The surface covered here is a patchwork of helices, strand and loops on a LytTr DNA-binding domain-containing protein from Lachnospira. Its helices offer aliphatic and aromatic side chains, a strand carries charged groups and exposed backbone, and loops border the site. The binder is a nanobody, numbered sequentially along its chain rather than by an antibody scheme. All structures and outcomes here are computed, not measured, and may be mistaken.

The target sequence: MNNNYTCISNEVLDELILHKVVFFKVNGHYLEVKLAMSDLKIKIRASLKTYKDRLIEKNFINPNQSIMINLLYVKEIDKVNKKVVMHTGDMIDISRDKYKEVLTQYIKYIGKYEESVDFI

The starting nanobody: QVQLQESGGGLVQPGGSLRLSCAASGSIKSLRDMGWYRQVPGKERELVATILIDGSTNFADSARGRFTISRGNAKNTVYLQMNNLKPEDTAVYYCWSMKSGLISSDTWGQGTQVTVSS

Here is the predicted structure of the unmutated complex.
């Protein structure tokens, strides 16, 4: 089977397709795209720097320099091994200097979907 | 602890429709994702559809275009609308949920039989 990546345009990065993306991983001058429900191998000729602010607005974070992960698809944080476990089973290393930030961001993210009680 | 109770399974002719419901109860405050899996005897349980914490949905290829998933306003109920059913859809359908937190936990319902037969 041919393992070549499918190159797609930046327009496919619109808001709808981002909800299907588990992570973006740097590979040279390309971003490899992991999709939630497909084994299709996709890459985009782009750098994370170009898209970082847009991805942060869509709840992506950097556990290390080479990957932005979608908080929507984080299953849990493995404290012992310092990894993010994704719904897909992918295990993503958290760099030492990012651990507390990743933990804080994940807790904040899941907390915004719990109801808050307003007091008077 | 979360408890899941399915309903809506049954016998239907090919081309027919069924609507499955799943109600979650117990410690549901941190309940995050919900969905449906199915299992044919002798095979592994397979994902059919999920609805994620932000309302986004995912479907297996076999379900895409025929099934829809929705969640009740309180987020503790999930529905699977199954249209244009085929004999291949015959299985036990399990409600599934995941609680959020640093350590995840999955909960499964008891299952409801769906049989598509002429």
């Amino acid at each position: 089977m041919n393992n070549n990546y499918t190159c797609i345009s930046n327009e496919v990065l619109d808001e709808l397709i981002l909800h299907k993306v588990v992570f973006f991983k740097v590979n040279g001058h390309y971003l490899e795209v992991k999709l939630a429900m497909s084994d299709l191998k996709i890459k985009i000729r782009a750098s994370l720097k170009t898209y970082k602010d847009r991805l942060i607005e869509k709840n992506f974070i950097n556990p290390n320099q080479s990957i932005m992960i979608n908080l929507l698809y984080v299953k849990e944080i493995d404290k012992v091994n310092k990894k993010v476990v994704m719904h897909t089973g992918d295990m993503i290393d958290i760099s030492r200097d990012k651990y507390k930030e990743v933990l804080t961001q994940y807790i904040k993210y899941i907390g915004k979907y719990e109801e808050s009680v307003d007091f008077i | 602890q979360v408890q899941l109770q399915e309903s809506g399974g049954g016998l239907v002719q090919p081309g027919g429709s069924l609507r499955l419901s799943c109600a979650a109860s117990g410690s549901i405050k941190s309940l995050r994702d919900m969905g449906w899996y199915r299992q044919v005897p002798g095979k592994e349980r397979e994902l059919v559809a999920t609805i994620l914490i932000d309302g986004s949905t995912n479907f297996a290829d076999s379900a895409r275009g025929r099934f829809t998933i929705s969640r009740g306003n309180a987020k503790n109920t999930v529905y699977l609308q199954m249209n244009n059913l085929k004999p291949e859809d015959t299985a036990v359908y399990y409600c599934w949920s995941m609680k959020s937190g640093l350590i995840s936990s999955d909960t499964w319902g008891q299952g409801t039989q769906v049989t598509v037969s002429s």

Each trial makes substitutions in the parent, the best design so far, and is judged against it.

Trial 1 changes arginine 32 to isoleucine in CDR1, with aspartate 54 to glycine and threonine 57 to serine in CDR2. Arg32 hydrogen-bonds to the target's Tyr106 and the backbone of Leu71, Leu72 and Val74. Asp54 rests on the target's Leu72 and Tyr113, and the backbone of Thr57 bonds to its Lys20. The model expects binding to fall sharply, and finds no reliable pose. Isoleucine cannot make arginine's side-chain hydrogen bonds and glycine has no side chain to pack, but the blame cannot be apportioned.

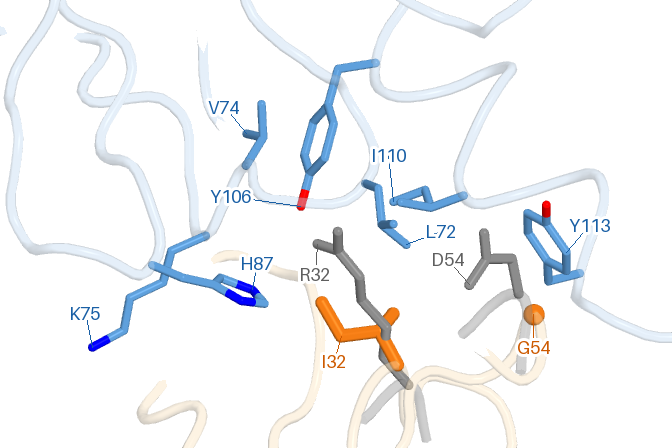
Arginine 32 to isoleucine and aspartate 54 to glycine, laid onto the parent's pose near target Leu72, Tyr106 and Tyr113, with old side chains gray, new ones orange and target residues blue. Only one of the repeated predictions is pictured each time, with dashes for its possible hydrogen bonds; some don't hold up in repeat predictions, and the text doesn't count them.

Trial 2 combines serine 30 to threonine, asparagine 58 to leucine and serine 100 to isoleucine, one in each CDR. Ser30 grazes the target's Glu114, Asn58 bonds to its Lys20 and Tyr73 and touches Met37, and Ser100 lies against its Ile110. Predicted affinity stays about level, so the parent is kept. In a shifted pose, Thr30 meets the target's Asp118, Leu58 its Ala36 and His87, and Ile100 its Glu114 and Val117. A level result may conceal opposing effects.

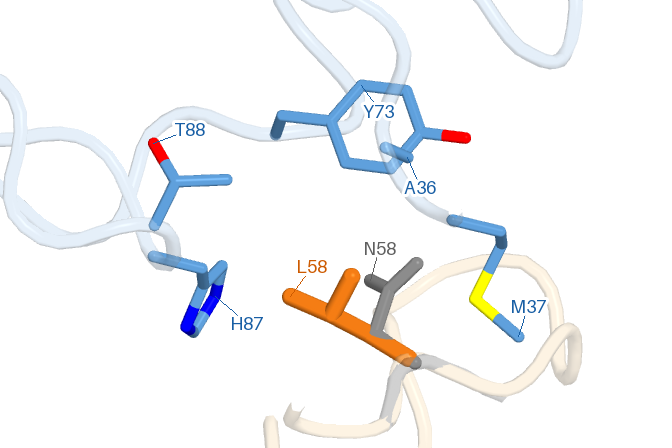
Asparagine 58 to leucine, with the parent laid onto the new pose, near target Ala36, Met37, Tyr73 and His87.

Trial 3 changes asparagine 58 to aspartate, at the CDR2 position that bonds to the target's Lys20 and Tyr73. In the prediction, this substitution far underperforms the parent and leaves no dependable pose. The shape is nearly unchanged, so the likely trouble is a charge that is costly to strip of water, even with a lysine nearby.

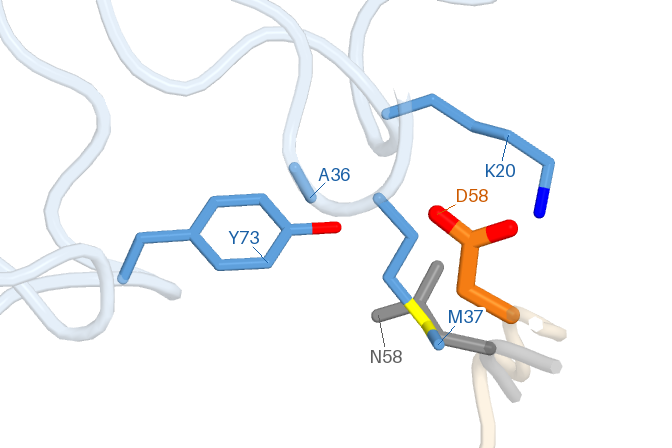
Asparagine 58 to aspartate, near target Lys20, Met37 and Tyr73.

Trial 4 brings isoleucine 53 to methionine and serine 56 to phenylalanine in CDR2, and serine 104 to asparagine in CDR3. Ile53 contacts the target's Tyr113, Ser56 brushes its His19 and Leu72, and Ser104 touches its Lys75 and hydrogen-bonds to Glu76. The variant behaves as a severely compromised binder in the model, with no convincing placement. Both serines give way to larger residues, so crowding is plausible, though no single cause is isolated.

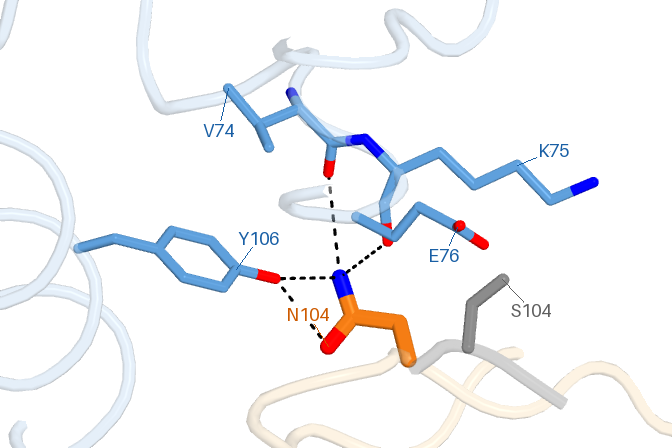
Serine 104 to asparagine, near target Lys75, Glu76 and Tyr106.

Trial 5 tests serine 100 to isoleucine alone, where CDR3 meets the target's helical Ile110. Binding is expected to drop steeply, and the complex cannot be modelled with confidence. A hydrophobic neighbor does not guarantee room for a branched side chain. Since trial 2 tolerated the same substitution, its effect apparently depends on the rest of the binder.

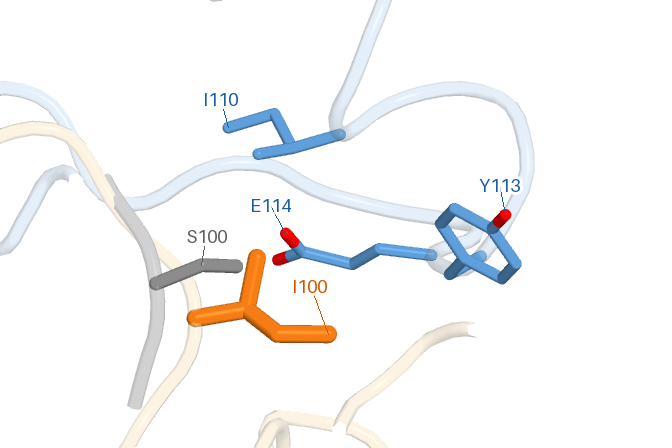
Serine 100 to isoleucine, near target Ile110, Tyr113 and Glu114.

Trial 6 tests asparagine 58 to leucine alone, giving up the amide that bonds to the target's Lys20 and Tyr73. Computed affinity rises, and this variant becomes the parent. Leu58 nestles against the target's Ala36, Tyr73 and His87, and the binder's Asp33 and Leu52 also gain packing with His87. The binder's Arg32 trades backbone bonds at target Leu71 and Leu72 for one at Lys75. A methyl group and two rings probably suit leucine better than an amide or a carboxylate.

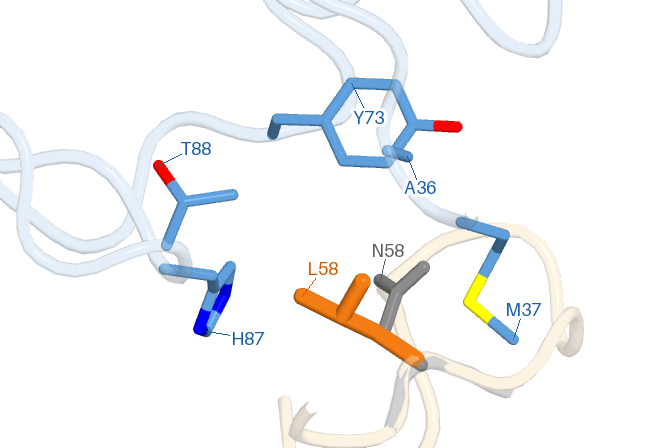
Asparagine 58 to leucine, with the earlier binder laid onto the new pose, near target Ala36, Tyr73 and His87.

Trial 7 changes arginine 32 to tryptophan. This CDR1 arginine now bonds to the target's Tyr106 and Lys75 backbone and leans on its Ile110. The substitution ranks far below the parent in predicted binding, with no trustworthy pose. A rigid indole presumably cannot reproduce arginine's flexible reach and multiple hydrogen-bond donors.

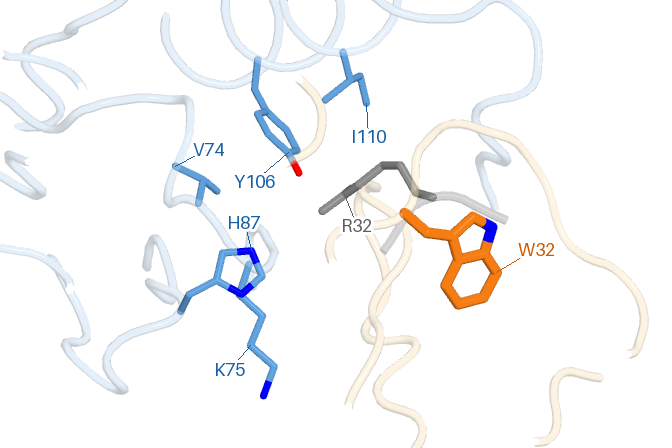
Arginine 32 to tryptophan, near target Lys75, Tyr106 and Ile110.

Trial 8 changes serine 104 to tyrosine, at a CDR3 position with no lasting target contact in this parent. The model treats the variant as a much poorer binder and cannot place it reliably. Lost contacts do not explain this. The ring may crowd the target's strand or disturb the CDR3 loop.

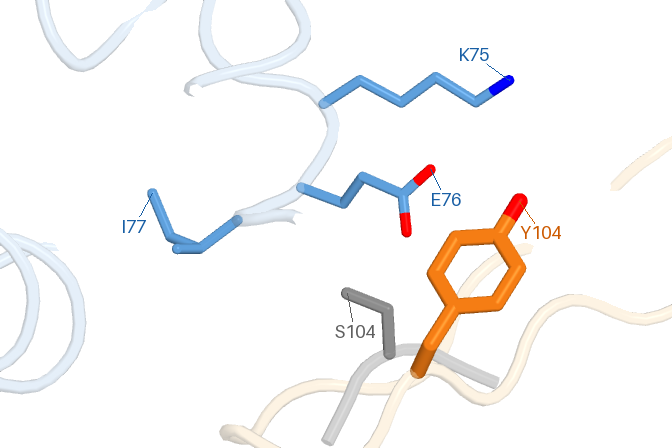
Serine 104 to tyrosine, near target Lys75, Glu76 and Ile77.

Trial 9 changes methionine 98 to arginine in CDR3, where methionine lies across the target's Lys75 and Glu76. The model expects binding to rise, and the substitution is carried forward. The pose shifts, and Arg98 bonds to the target's Tyr106 and the backbone of Val74 and Lys75 while touching Ile110. The binder's Arg32 loses its bonds to that site, and its Asp33 loses one to target His87. One arginine has effectively replaced another, suggesting that this stretch of backbone welcomes hydrogen-bond donors, which methionine's side chain lacks.

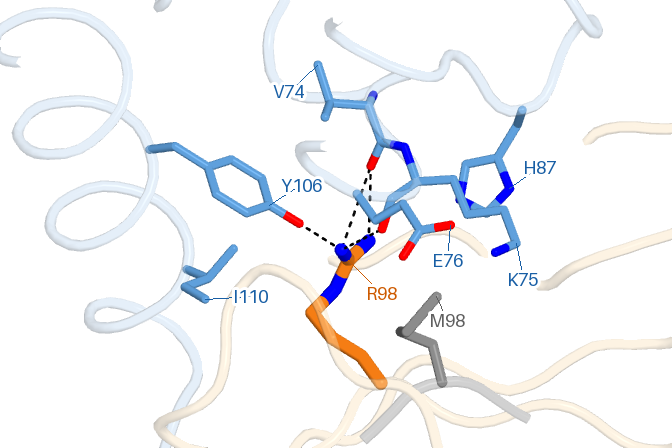
Methionine 98 to arginine, near target Val74, Lys75, Glu76 and Tyr106.

Trial 10 changes aspartate 33 to asparagine, at a CDR1 position now without a stable target contact. Affinity probably sinks below the parent's. Asn33 only skims the target's His87, and the pose moves. The binder's Arg32 regains target Tyr106, but its Tyr37 loses a bond to His87 and its Leu58 leaves Met37. The rearrangement may cost more than it returns.

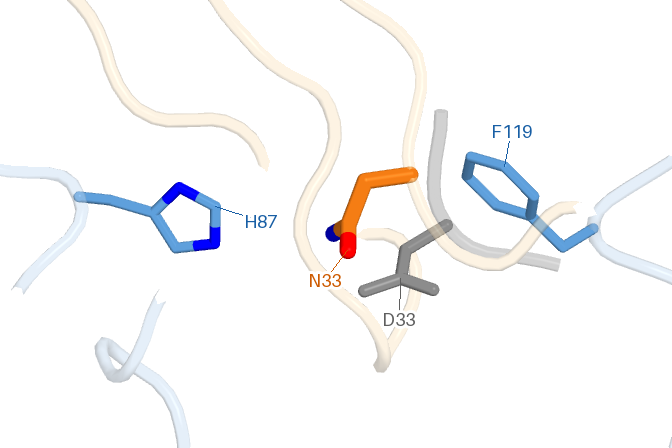
Aspartate 33 to asparagine, near target His87 and Phe119.

Trial 11 joins aspartate 33 to asparagine with threonine 57 to proline and serine 100 to isoleucine. Asp33 has no firm partner, Thr57 grazes the target's Met37, and Ser100 hydrogen-bonds to its Glu114. This set is predicted to outperform the parent, and all three substitutions are kept. In another shift of pose, Asn33 bonds to and packs against the target's His87, Ile100 settles on its Ile110, and the framework's Arg64 reaches its Ser38. Pro57 makes no persistent contact, but may stiffen CDR2. Two of these substitutions fared badly alone in their earlier parents, so the credit belongs to the combination.

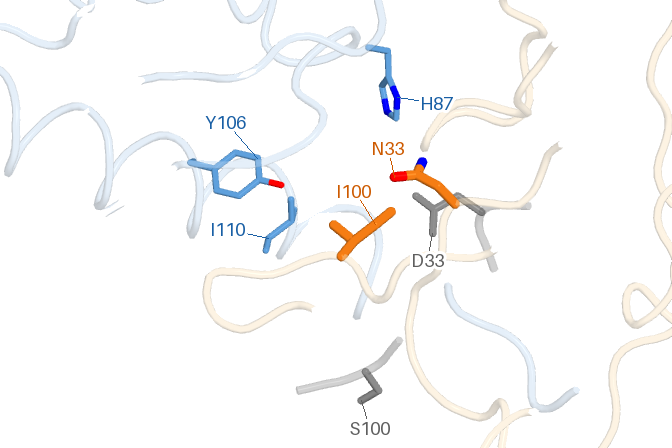
Serine 100 to isoleucine and aspartate 33 to asparagine, with the earlier binder laid onto the new pose, near target His87, Tyr106 and Ile110.

Trial 12 changes lysine 29 to phenylalanine, at a CDR1 position with no consistent hold on the target. The variant is modelled as a greatly weakened binder, without a credible pose. The contacts offer no explanation, though an aromatic ring might alter how CDR1 folds.

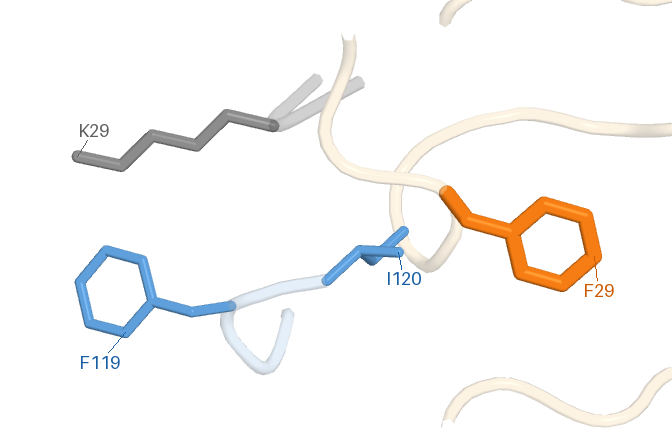
Lysine 29 to phenylalanine, laid onto the parent's pose near target Phe119 and Ile120.

Trial 13 returns leucine 58 to asparagine, where leucine sits among the target's Ala36, Tyr73 and His87. Binding is expected to fall a long way, and no pose is secure. The starting design accommodated asparagine, so the present arrangement seems to have grown dependent on nonpolar packing here.

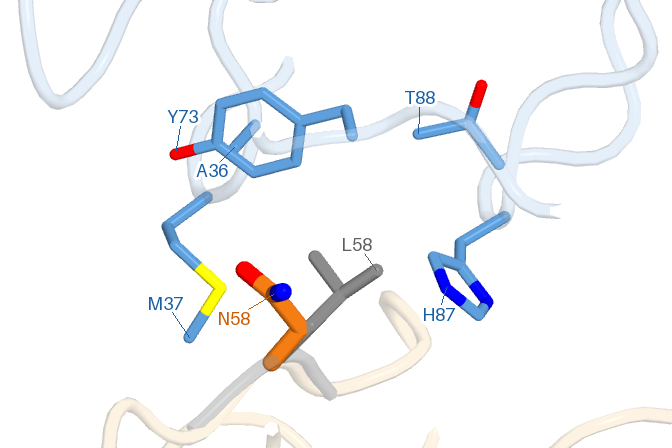
Leucine 58 to asparagine, laid onto the parent's pose near target Ala36, Tyr73 and His87.

Trial 14 changes threonine 50 to proline and leucine 58 to phenylalanine in CDR2, and leucine 102 to histidine in CDR3. Thr50 touches the target's His87, Leu58 occupies the patch beside it, and Leu102 sits against the target's Ile77, Tyr106 and Ile107. Predicted affinity sinks far below the parent's, with no reliable complex. Proline could distort the backbone, phenylalanine could overfill its site, and histidine brings polarity to a hydrophobic cluster. Any of these might be responsible.

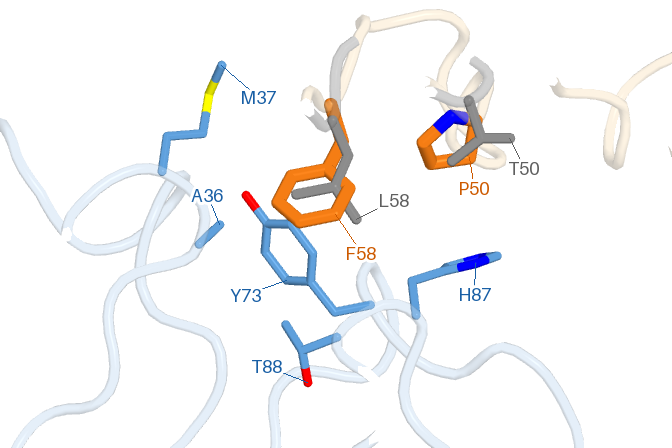
Leucine 58 to phenylalanine and threonine 50 to proline, near target Ala36, Tyr73 and His87.

Trial 15 changes isoleucine 53 to methionine alone, where CDR2 presses on the target's helical Tyr109, Ile110 and Tyr113. By the model's estimate, the substitution underperforms the parent. Met53 touches the same residues, so the list of partners does not explain the loss. A flexible chain may fit less snugly than a compact, branched one.

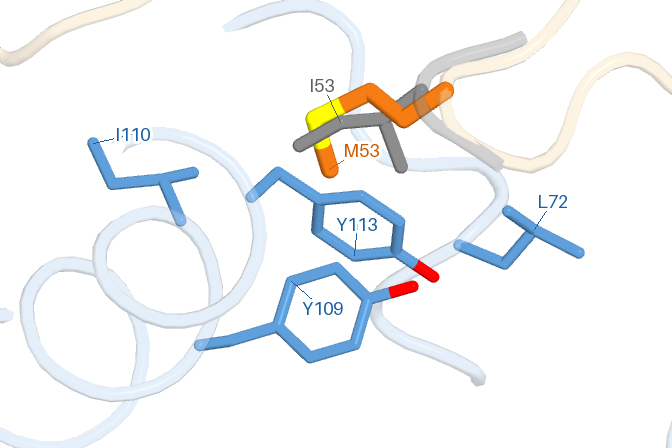
Isoleucine 53 to methionine, near target Tyr109, Ile110 and Tyr113.

Trial 16 changes lysine 29 to arginine, again at the CDR1 position without a steady partner. The variant behaves in the model as a roughly equivalent binder, and the parent stays. Arg29 merely brushes the target's Val117, Phe119 and Ile120. Keeping a long, positive side chain probably preserves what lysine provides, while such glancing contacts add little.

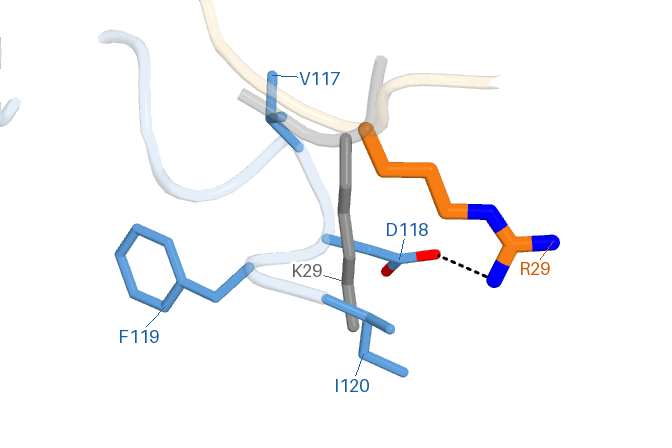
Lysine 29 to arginine, near target Val117, Phe119 and Ile120.

Trial 17 changes arginine 98 to tryptophan. In this parent, the CDR3 arginine lies along the target's Lys75 and forms a salt bridge with its Glu76. The model expects binding to fall sharply. Trp98 still touches Glu76 but cannot pair with its charge, and the binder's Asp106 now sits near that same acid. The binder's Leu102 also loses target Tyr106. A lost attraction and a new repulsion plausibly account for much of the decline.

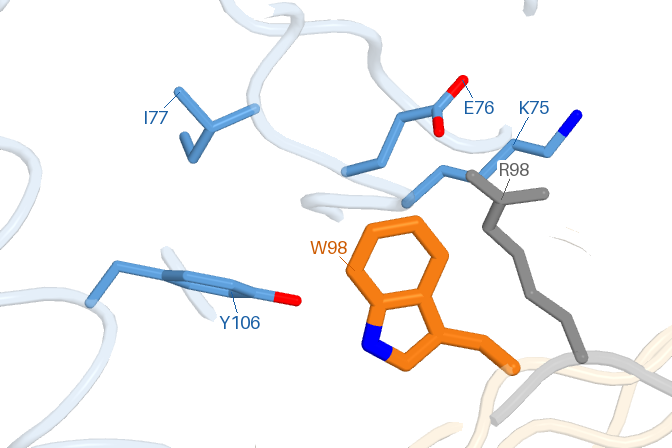
Arginine 98 to tryptophan, near target Lys75, Glu76 and Tyr106.

Trial 18 changes asparagine 33 to tyrosine, where the CDR1 amide both touches and hydrogen-bonds to the target's His87. Affinity probably drops below the parent's. Tyr33 keeps the packing but loses the bond, which suggests that a well-placed polar group is worth more here than added surface.

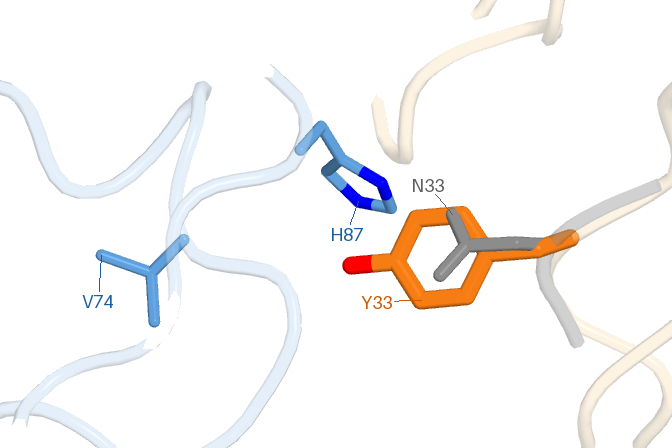
Asparagine 33 to tyrosine, near target Val74 and His87.

The best design overall comes from trial 11. It carries aspartate 33 to asparagine, threonine 57 to proline, asparagine 58 to leucine, methionine 98 to arginine and serine 100 to isoleucine. It is predicted to bind far better than the start, with a confidently modelled interface.

Its sequence: QVQLQESGGGLVQPGGSLRLSCAASGSIKSLRNMGWYRQVPGKERELVATILIDGSPLFADSARGRFTISRGNAKNTVYLQMNNLKPEDTAVYYCWSRKIGLISSDTWGQGTQVTVSS

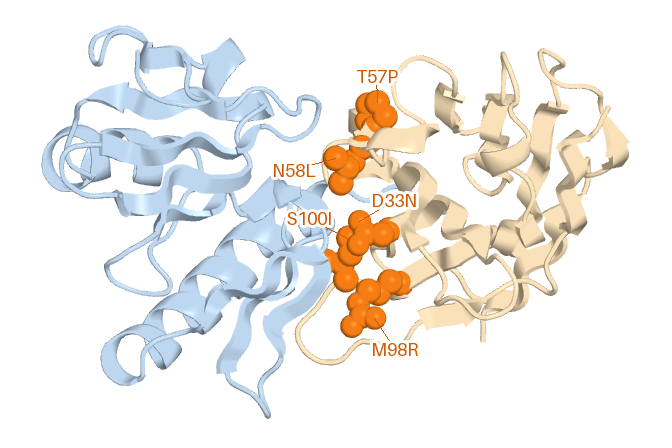
The whole final complex, with the target pale blue, the binder pale orange and side chains that differ from the start as orange spheres.

For this target, the predictions favor aliphatic side chains on the nonpolar patches, with specific polar partners between them. The clearest preferences are leucine at binder position 58, against the target's Ala36, Tyr73 and His87, and arginine at 98, beside its Lys75 and Glu76. Isoleucine at 53 suits the helix bearing target Tyr109, Ile110 and Tyr113. The binder's Leu52 and Leu102 add hydrophobic packing, though neither is tested alone. Asparagine at 33, bonding to target His87, and isoleucine at 100, on target Ile110, are favored as a set with proline at 57.

The predictions argue against asparagine or aspartate at binder position 58, and against aromatic replacements at 29, 32, 33, 98 and 104, even where the original residue makes no steady contact. Because the pose moves as substitutions accumulate, each preference is best checked again in the parent that will carry it.